User: My target is a peptidoglycan-binding domain-containing protein from Nocardiopsaceae, possibly just one domain of it.

Target sequence: MVGLKLNDTGERVKYLQELLTFAGFPPGAIDGVYGARTADAVLDCRRSEGSNATSGNSITGAAAKQILTAFVRRVPR

Starting 86-residue minibinder: SEEEERELLKKLISLIRKLLLFFFGEDEDIVAKFTEKVKNSDNPFSFIYKFLSKIISFFENADDDEDEVNFDEVQKEVEKLIDELA

Predicted starting complex, target first:
């Protein structure tokens, strides 16, 4: 999922959307389209992890870490 | 409830299966190995939590100025992790 960006499409984008939904930051439909709603969900998720990010338009290594961390918080211990 | 926990476990396994497919392409052998180890675990949620926490540690040095993660290194460490958590 690192390297995905606004306007990307495909199964990797669907997976990103599934992770965001599970983490509590639903991007709307899991349609495989990295649109503005997906970008907003990425930003919200990153900020919930303490990031100073200003947009969710791409998935950097830091973004991937923050999204996965939010996902893990939903796993029962 | 136990039913809610079973459904959550199924969802987590599904998400992690897709994660492994991203690391290993469509290598079903590694996915099957992960699934077997979760099923054989005394505490599947604890196994999953430990597994994911280790995956996250591979990103410890990631930042916004670096768009690339060394996926070959991540893949190697994931294979090692599945074998170690047996």
């Amino acid at each position: 999922m690192v390297g995905l960006k606004l306007n990307d499409t495909g199964e990797r984008v669907k997976y990103l959307q599934e992770l965001l939904t599970f983490a509590g930051f639903p991007p709307g439909a899991i349609d495989g389209v990295y649109g503005a709603r997906t970008a907003d969900a990425v930003l919200d998720c990153r900020r919930s992890e303490g990031s100073n990010a200003t947009s969710g338009n791409s998935i950097t290594g830091a973004a991937a870490k923050q999204i996965l961390t939010a996902f893990v918080r939903r796993v029962p211990r | 409830s136990e039913e809610e926990e079973r459904e959550l476990l199924k969802k987590l396994i599904s998400l992690i299966r897709k994660l492994l497919l991203f690391f290993f392409g469509e290598d079903e052998d590694i996915v099957a190995k992960f699934t077997e180890k979760v099923k054989n675990s005394d505490n599947p949620f604890s196994f999953i939590y430990k597994f994911l926490s280790k995956i996250i540690s591979f990103f410890e040095n990631a930042d916004d100025d670096e768009d690339e993660v060394n996926f070959d290194e991540v893949q190697k460490e994931v294979e090692k992790l599945i074998d170690e958590l047996a």

How does this design sit?

Model: The binder's first helix lies against target Tyr15, Glu18, Phe22 and Phe71. Its third helix follows the target from Lys65 to Arg77, and the loop after it reaches target Arg46, Thr60 and Gly61. All structures and outcomes here are computed predictions, untested by experiment.

User: What happens with binder Phe22 to Leu and Glu68 to Asp?

Model: Binder Phe22 rests against target Arg12 and Tyr15, while Glu68 has no lasting contact. Predicted affinity increases, making this the running best. Leu22 keeps both partners and adds backbone hydrogen bonds with target Met1 and Arg12; Asp68 stays unengaged. The smaller side chain may let the helix settle closer, though neither mutation is tried alone.

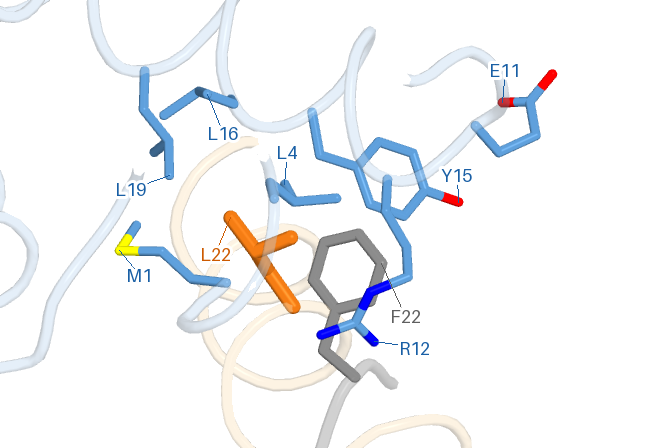
Phe22 to Leu, with the old side chain gray, the new one orange and target residues, including Met1, Arg12 and Tyr15, blue. Dashes in these pictures mark polar contacts in a single prediction; the text goes by what most predictions agree on, which may be fewer bonds.

User: Building on that, what about Leu19 to Tyr and Phe23 to Tyr?

Model: Binder Leu19 touches target Leu19 and Leu68, and Phe23 touches target Met1. Predicted binding is much weaker. Tyr19 meets target Tyr15 instead, and Tyr23 only grazes target Met1 and Arg12. A bulky, hydroxyl-tipped ring may fit poorly against the two target leucines.

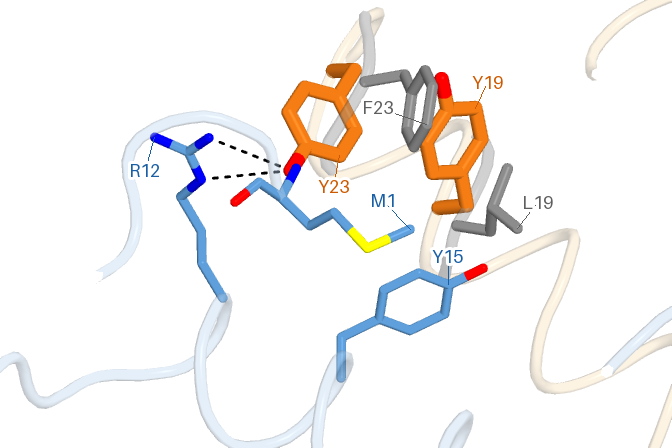
Leu19 to Tyr and Phe23 to Tyr near target Met1, Arg12 and Tyr15, with the old binder overlaid on the new pose.

User: And Phe23 to Trp with Asp65 to Trp?

Model: Phe23 contacts target Met1; Asp65 has no regular partner. This step is expected to hurt. Trp65 reaches target Gly61, but Trp23 makes no stable contact, and binder Leu19 loses target Leu19. The larger ring at 23 may be hard to accommodate.

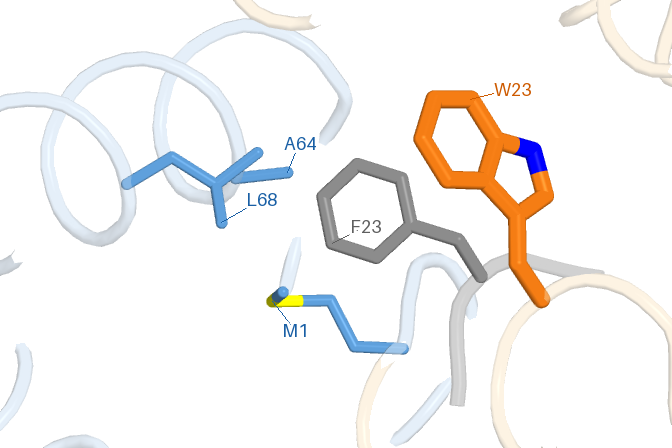
Phe23 to Trp beside target Met1, Ala64 and Leu68.

User: How do Leu12 to His and Ser53 to Leu fare?

Model: Leu12 sits among target Phe22, Phe71 and Val75, while Ser53 brushes target Val72. The modelled interaction gets weaker. His12 trades target Phe71 for Pro76, Leu53 finds no partner, and binder Leu8 loses its packing. Histidine is probably too polar for this greasy patch.

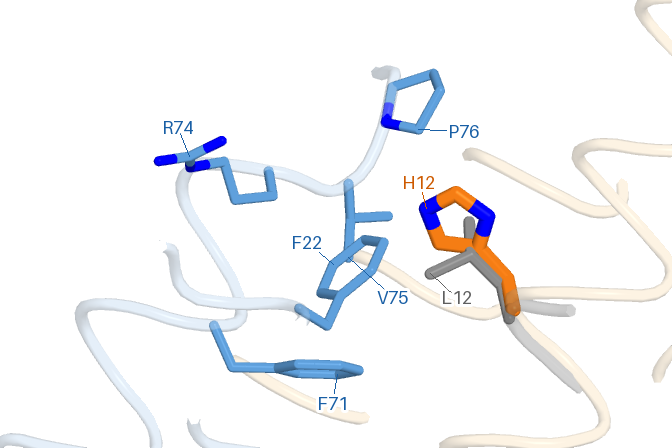
Leu12 to His among target Phe22, Phe71, Val75 and Pro76.

User: What about Leu15 to Pro, Leu52 to Met and Ser53 to Asp?

Model: Leu15 contacts target Glu18, Phe22 and Phe71. Leu52 contacts target Phe71 and Val72, the latter also grazed by Ser53. Predicted affinity decreases sharply. Pro15 touches target Leu19 and Phe71, Met52 adds target Leu68, and Asp53 is unengaged. Proline lacks a backbone amide hydrogen and may distort the first helix, though its effect isn't isolated.

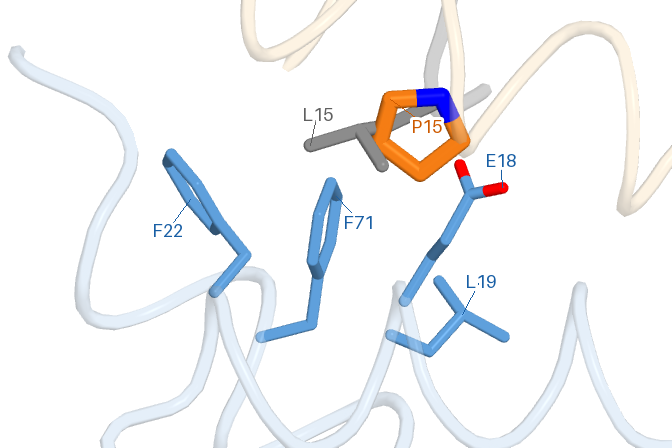
Leu15 to Pro with target Glu18, Leu19, Phe22 and Phe71.

User: Suppose the step is Leu21 to Pro, Phe23 to Trp and Tyr49 to Trp?

Model: Leu21 touches target Tyr15, Phe23 target Met1, and Tyr49 target Val72 and Arg77, hydrogen-bonding to the latter. The predicted effect is strongly negative. Pro21 loses contact, Trp23 moves to target Leu68, and Trp49 keeps the packing without the hydrogen bond. A proline within the helix is again a plausible cause.

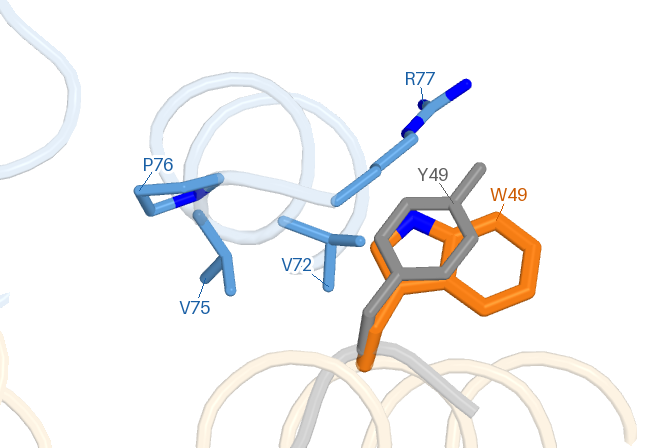
Tyr49 to Trp near target Val72 and Arg77.

User: What do Leu19 to Glu and Asp64 to Gln do?

Model: Binder Leu19 lies against target Leu19 and Leu68, and Asp64 hydrogen-bonds to target Ser51. The modelled interaction gets far weaker. The binder shifts, Glu19 only skims target Tyr15, and Gln64 holds nothing. Burying a carboxylate against leucines is probably costly.

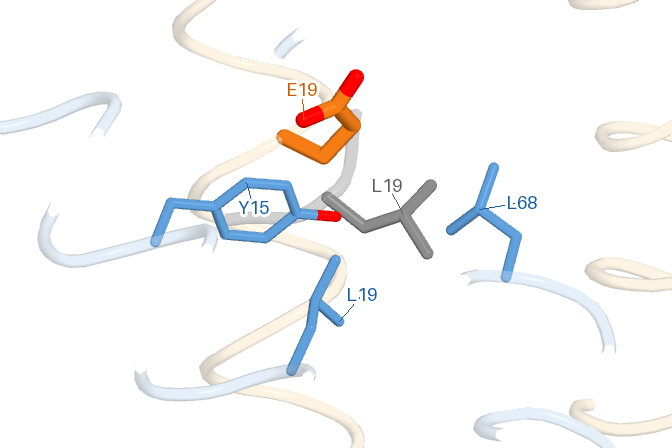
Binder Leu19 to Glu beside target Tyr15, Leu19 and Leu68.

User: And Leu52 to Glu with Asp65 to Glu?

Model: Leu52 covers target Phe71 and Val72; Asp65 has no settled contact. This pair is expected to hurt badly. Glu52 retains only target Val72, Glu65 stays free, and binder Ile56 loses target Lys65. The likely problem is a charge on a nonpolar surface.

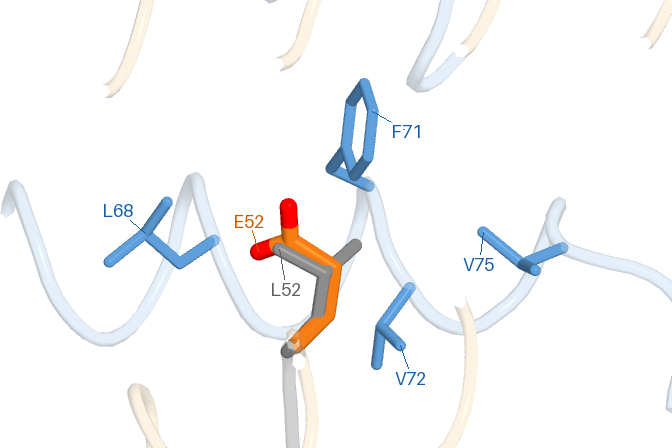
Leu52 to Glu facing target Phe71 and Val72.

User: How about Ile16 to Val, Leu19 to Met and Tyr49 to Arg?

Model: Ile16 grazes target Phe71, binder Leu19 meets target Leu19 and Leu68, and Tyr49 contacts target Val72 and Arg77. Predicted binding is stronger, so all three mutations enter the running best. Val16 and Met19 keep the same partners. Arg49 hydrogen-bonds to the backbone of target Val72 and Val75, despite the like charge of target Arg77 nearby. Arginine may suit the exposed carbonyls where that target helix ends, but the credit can't be divided.

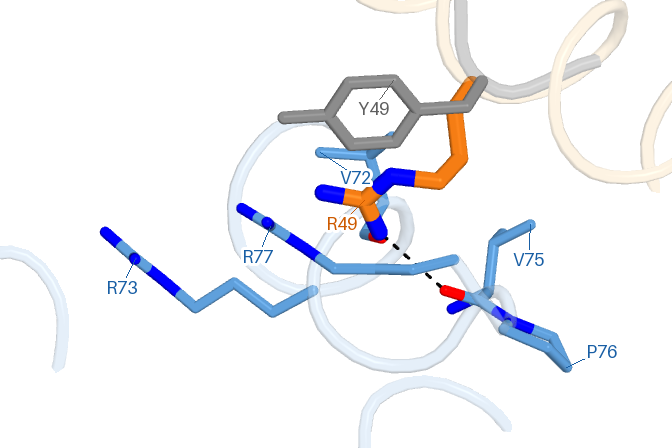
Tyr49 to Arg near target Val72, Val75 and Arg77.

User: From there, what about Ile48 to Val, Glu60 to Met and Val69 to Gln?

Model: Ile48 touches target Val75, Glu60 has a backbone hydrogen bond with target Lys65, and Val69 brushes target Gly61. Predicted affinity is essentially unchanged, and the running best stays. Val48 loses its contact, Met60 keeps the bond, and Gln69 settles against target Gly61. Elsewhere, binder Lys11 gains a salt bridge to target Glu18 while Met19 loses its packing, so gains and losses may cancel.

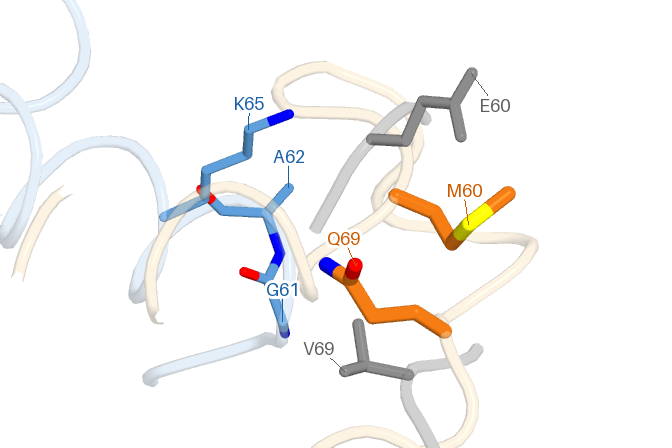
Val69 to Gln and Glu60 to Met with target Gly61, Ala62 and Lys65.

User: What follows from Leu22 to Met and Ile56 to Thr?

Model: Leu22 contacts target Met1, Arg12 and Tyr15; Ile56 spans target Lys65, Leu68, Thr69 and Val72. The predicted effect is negative. Met22 also reaches target Leu16 and Leu19 but loses the backbone bond with Met1, and Thr56 keeps only target Leu68. Small, polar threonine probably covers this helix less well.

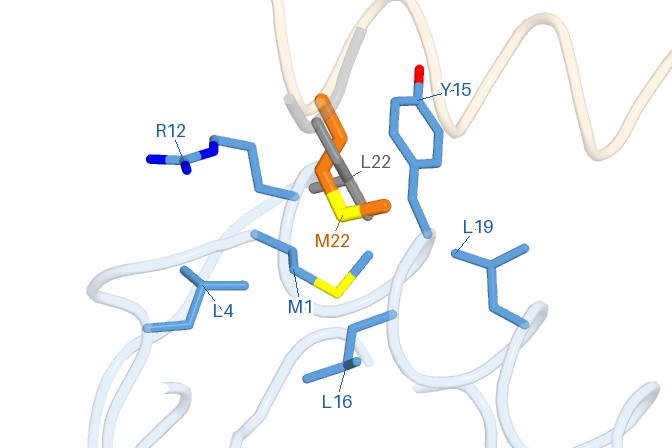
Leu22 to Met among target Met1, Arg12, Tyr15 and Leu16.

User: And Leu15 to Lys, Lys18 to Gln and Asp63 to Thr?

Model: Leu15 touches target Glu18, Leu19, Phe22 and Phe71. Lys18 and Asp63 form salt bridges with target Glu18 and Lys65, respectively. Predicted affinity decreases greatly. Lys15 pairs with target Glu18 but loses Leu19, Gln18 hydrogen-bonds to that same glutamate, and Thr63 just grazes target Ala62. The new salt bridge apparently can't repay the lost ones and the lost hydrophobic contact.

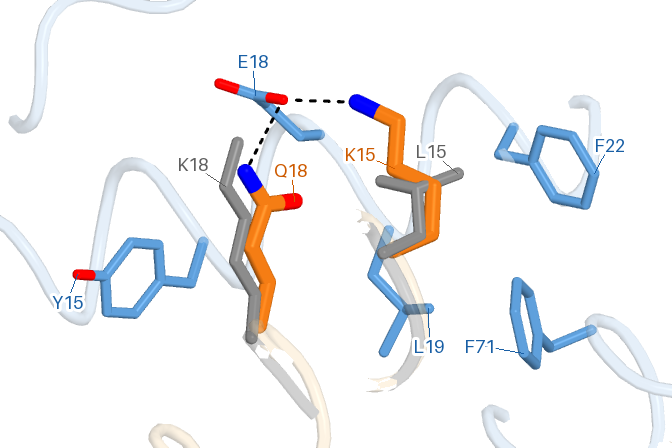
Leu15 to Lys and Lys18 to Gln around target Tyr15, Glu18 and Phe22.

User: What about Leu22 to Phe with Phe23 to Tyr?

Model: Leu22 has its backbone bond to target Met1 and also touches Arg12 and Tyr15; Phe23 meets target Met1 and Leu68. Predicted binding is weaker. Binder Phe22 retains only target Tyr15, although Tyr23 hydrogen-bonds to the backbone of target Arg12 and Leu16. This fits the earlier suggestion that leucine seats better at 22.

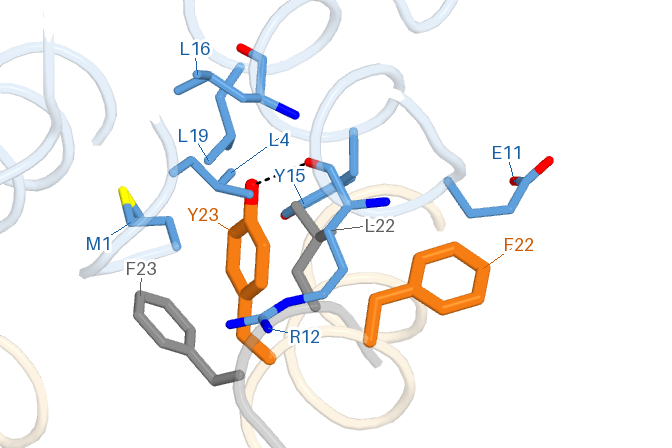
Leu22 to Phe and Phe23 to Tyr near target Met1, Arg12 and Tyr15, with the old binder overlaid on the new pose.

User: How do Leu12 to Lys, Leu15 to Ala and Phe23 to Met turn out?

Model: Both leucines contact target Phe22 and Phe71, among others, and Phe23 touches target Met1 and Leu68. The modelled interaction gets much weaker. Lys12 bonds to the backbone of target Arg74 but loses Phe22, Ala15 loses target Glu18 and Leu19, and Met23 disengages. Thinner hydrophobic coverage is the likely explanation.

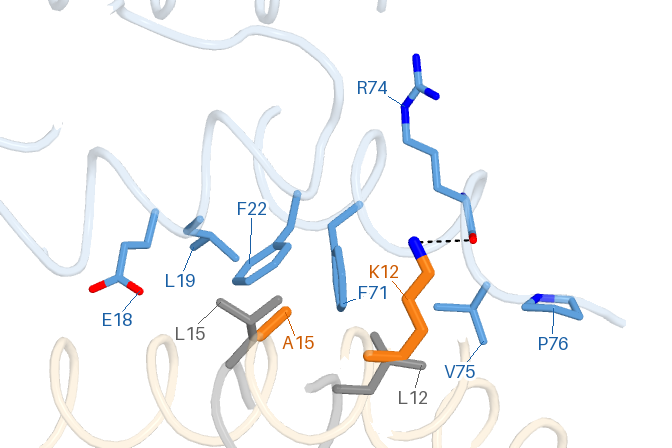
Leu12 to Lys and Leu15 to Ala with target Phe22, Phe71 and Arg74.

User: And Leu22 to Arg plus Phe59 to His?

Model: Leu22 sits against target Met1, Arg12 and Tyr15, and Phe59 contacts target Lys65, with a backbone hydrogen bond. This step is expected to hurt severely. Arg22 keeps only target Arg12, His59 loses the bond, and binder Met19 and Leu21 lose their packing. Repulsion between the arginines plausibly contributes.

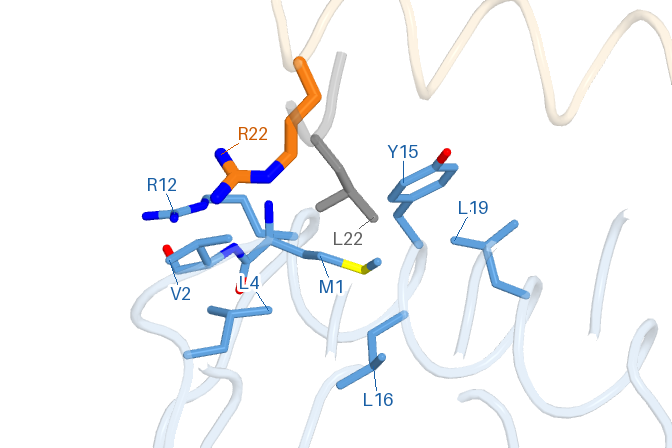
Leu22 to Arg beside target Met1, Arg12 and Tyr15.

User: What about Ile56 to Thr with Asp63 to Glu?

Model: Ile56 spans target Lys65, Leu68, Thr69 and Val72, and Asp63 pairs with that lysine. Predicted affinity decreases. Thr56 again holds only target Leu68, while Glu63 loses the salt bridge and merely skims target Ala62. Both steps containing Thr56 suggest a preference for isoleucine, though neither isolates it.

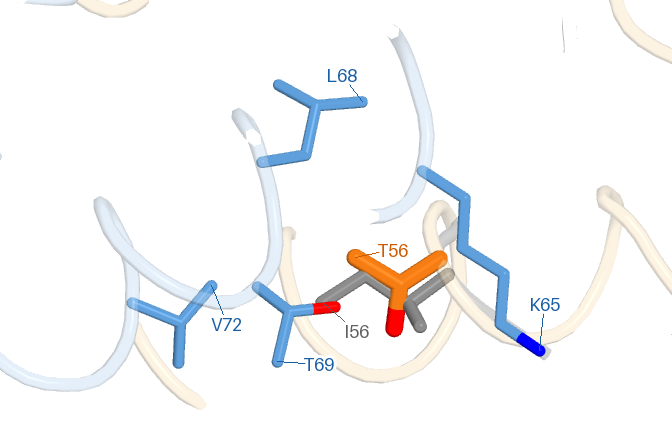
Ile56 to Thr facing target Lys65, Leu68, Thr69 and Val72.

User: How about Leu15 to Met, Ile48 to Thr and Asp63 to Glu?

Model: Leu15 touches target Glu18, Leu19, Phe22 and Phe71, Ile48 target Val75, and Asp63 target Lys65. Together, their replacements have a negative predicted effect. Met15 and Thr48 keep those partners, but Glu63 again lacks the salt bridge, and binder Leu12 loses both target phenylalanines. Side-chain length may matter even when the chemistry is conserved.

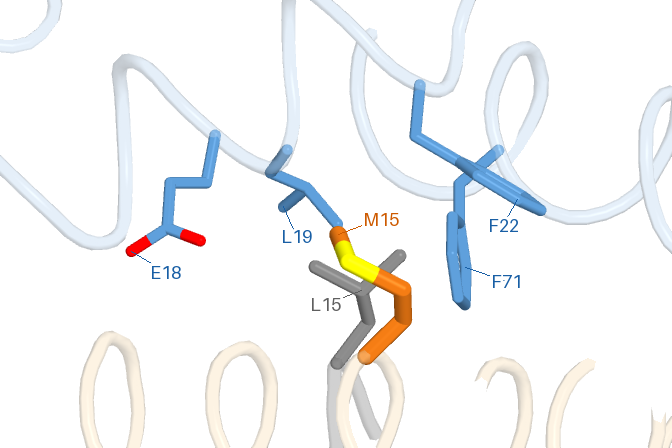
Leu15 to Met among target Glu18, Leu19, Phe22 and Phe71.

User: And Leu52 to Trp with Phe59 to Met?

Model: Leu52 contacts target Phe71 and Val72, and Phe59 target Lys65. Predicted binding is about the same, so neither mutation is kept. Trp52 retains only target Phe71, while Met59 keeps the backbone bond and adds target Ala64 and Leu68. These nonpolar replacements may both be tolerated, or their effects may offset each other.

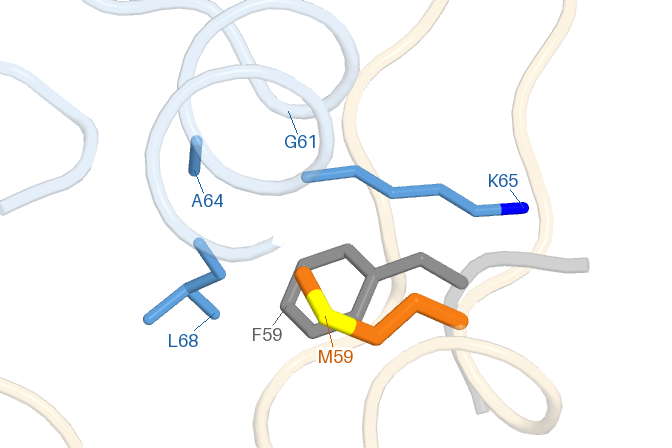
Phe59 to Met near target Ala64, Lys65 and Leu68.

User: Which design comes out best overall?

Model: The one carrying Ile16 to Val, Leu19 to Met, Phe22 to Leu, Tyr49 to Arg and Glu68 to Asp. Its predicted binding is much stronger than the starting design's, and its interface is modelled with confidence.

Its sequence: SEEEERELLKKLISLVRKMLLLFFGEDEDIVAKFTEKVKNSDNPFSFIRKFLSKIISFFENADDDEDDVNFDEVQKEVEKLIDELA

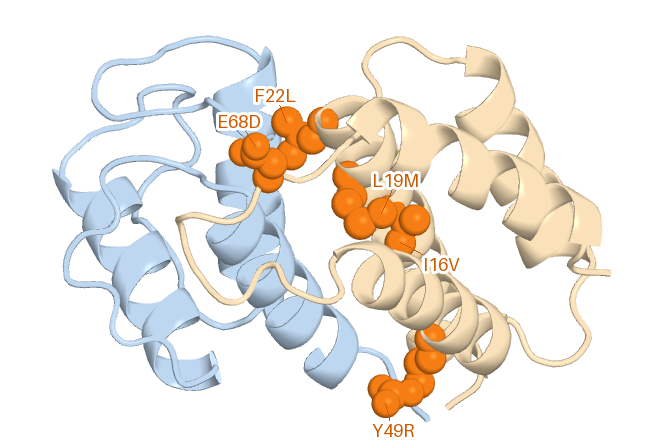
The whole final complex, with the target pale blue, the binder pale orange and side chains that differ from the start as orange spheres.

User: What does this target want from a binder?

Model: Because mutations come in groups, preferences at single positions are inferences. The predictions favor a hydrophobic core: binder Leu12 and Leu15 against target Phe22 and Phe71, methionine or leucine at 19 against target Leu19 and Leu68, a nonpolar residue at 52, and Ile56 along the target helix from Lys65 to Val72.

Around that core, they favor binder Leu22 and Phe23 beside target Met1, Arg49 reaching the backbone of target Val72 and Val75, and salt bridges from binder Lys18 and Asp63 to target Glu18 and Lys65. They disfavor charged or polar side chains in the core, proline in the first helix, and a positive charge facing target Arg12.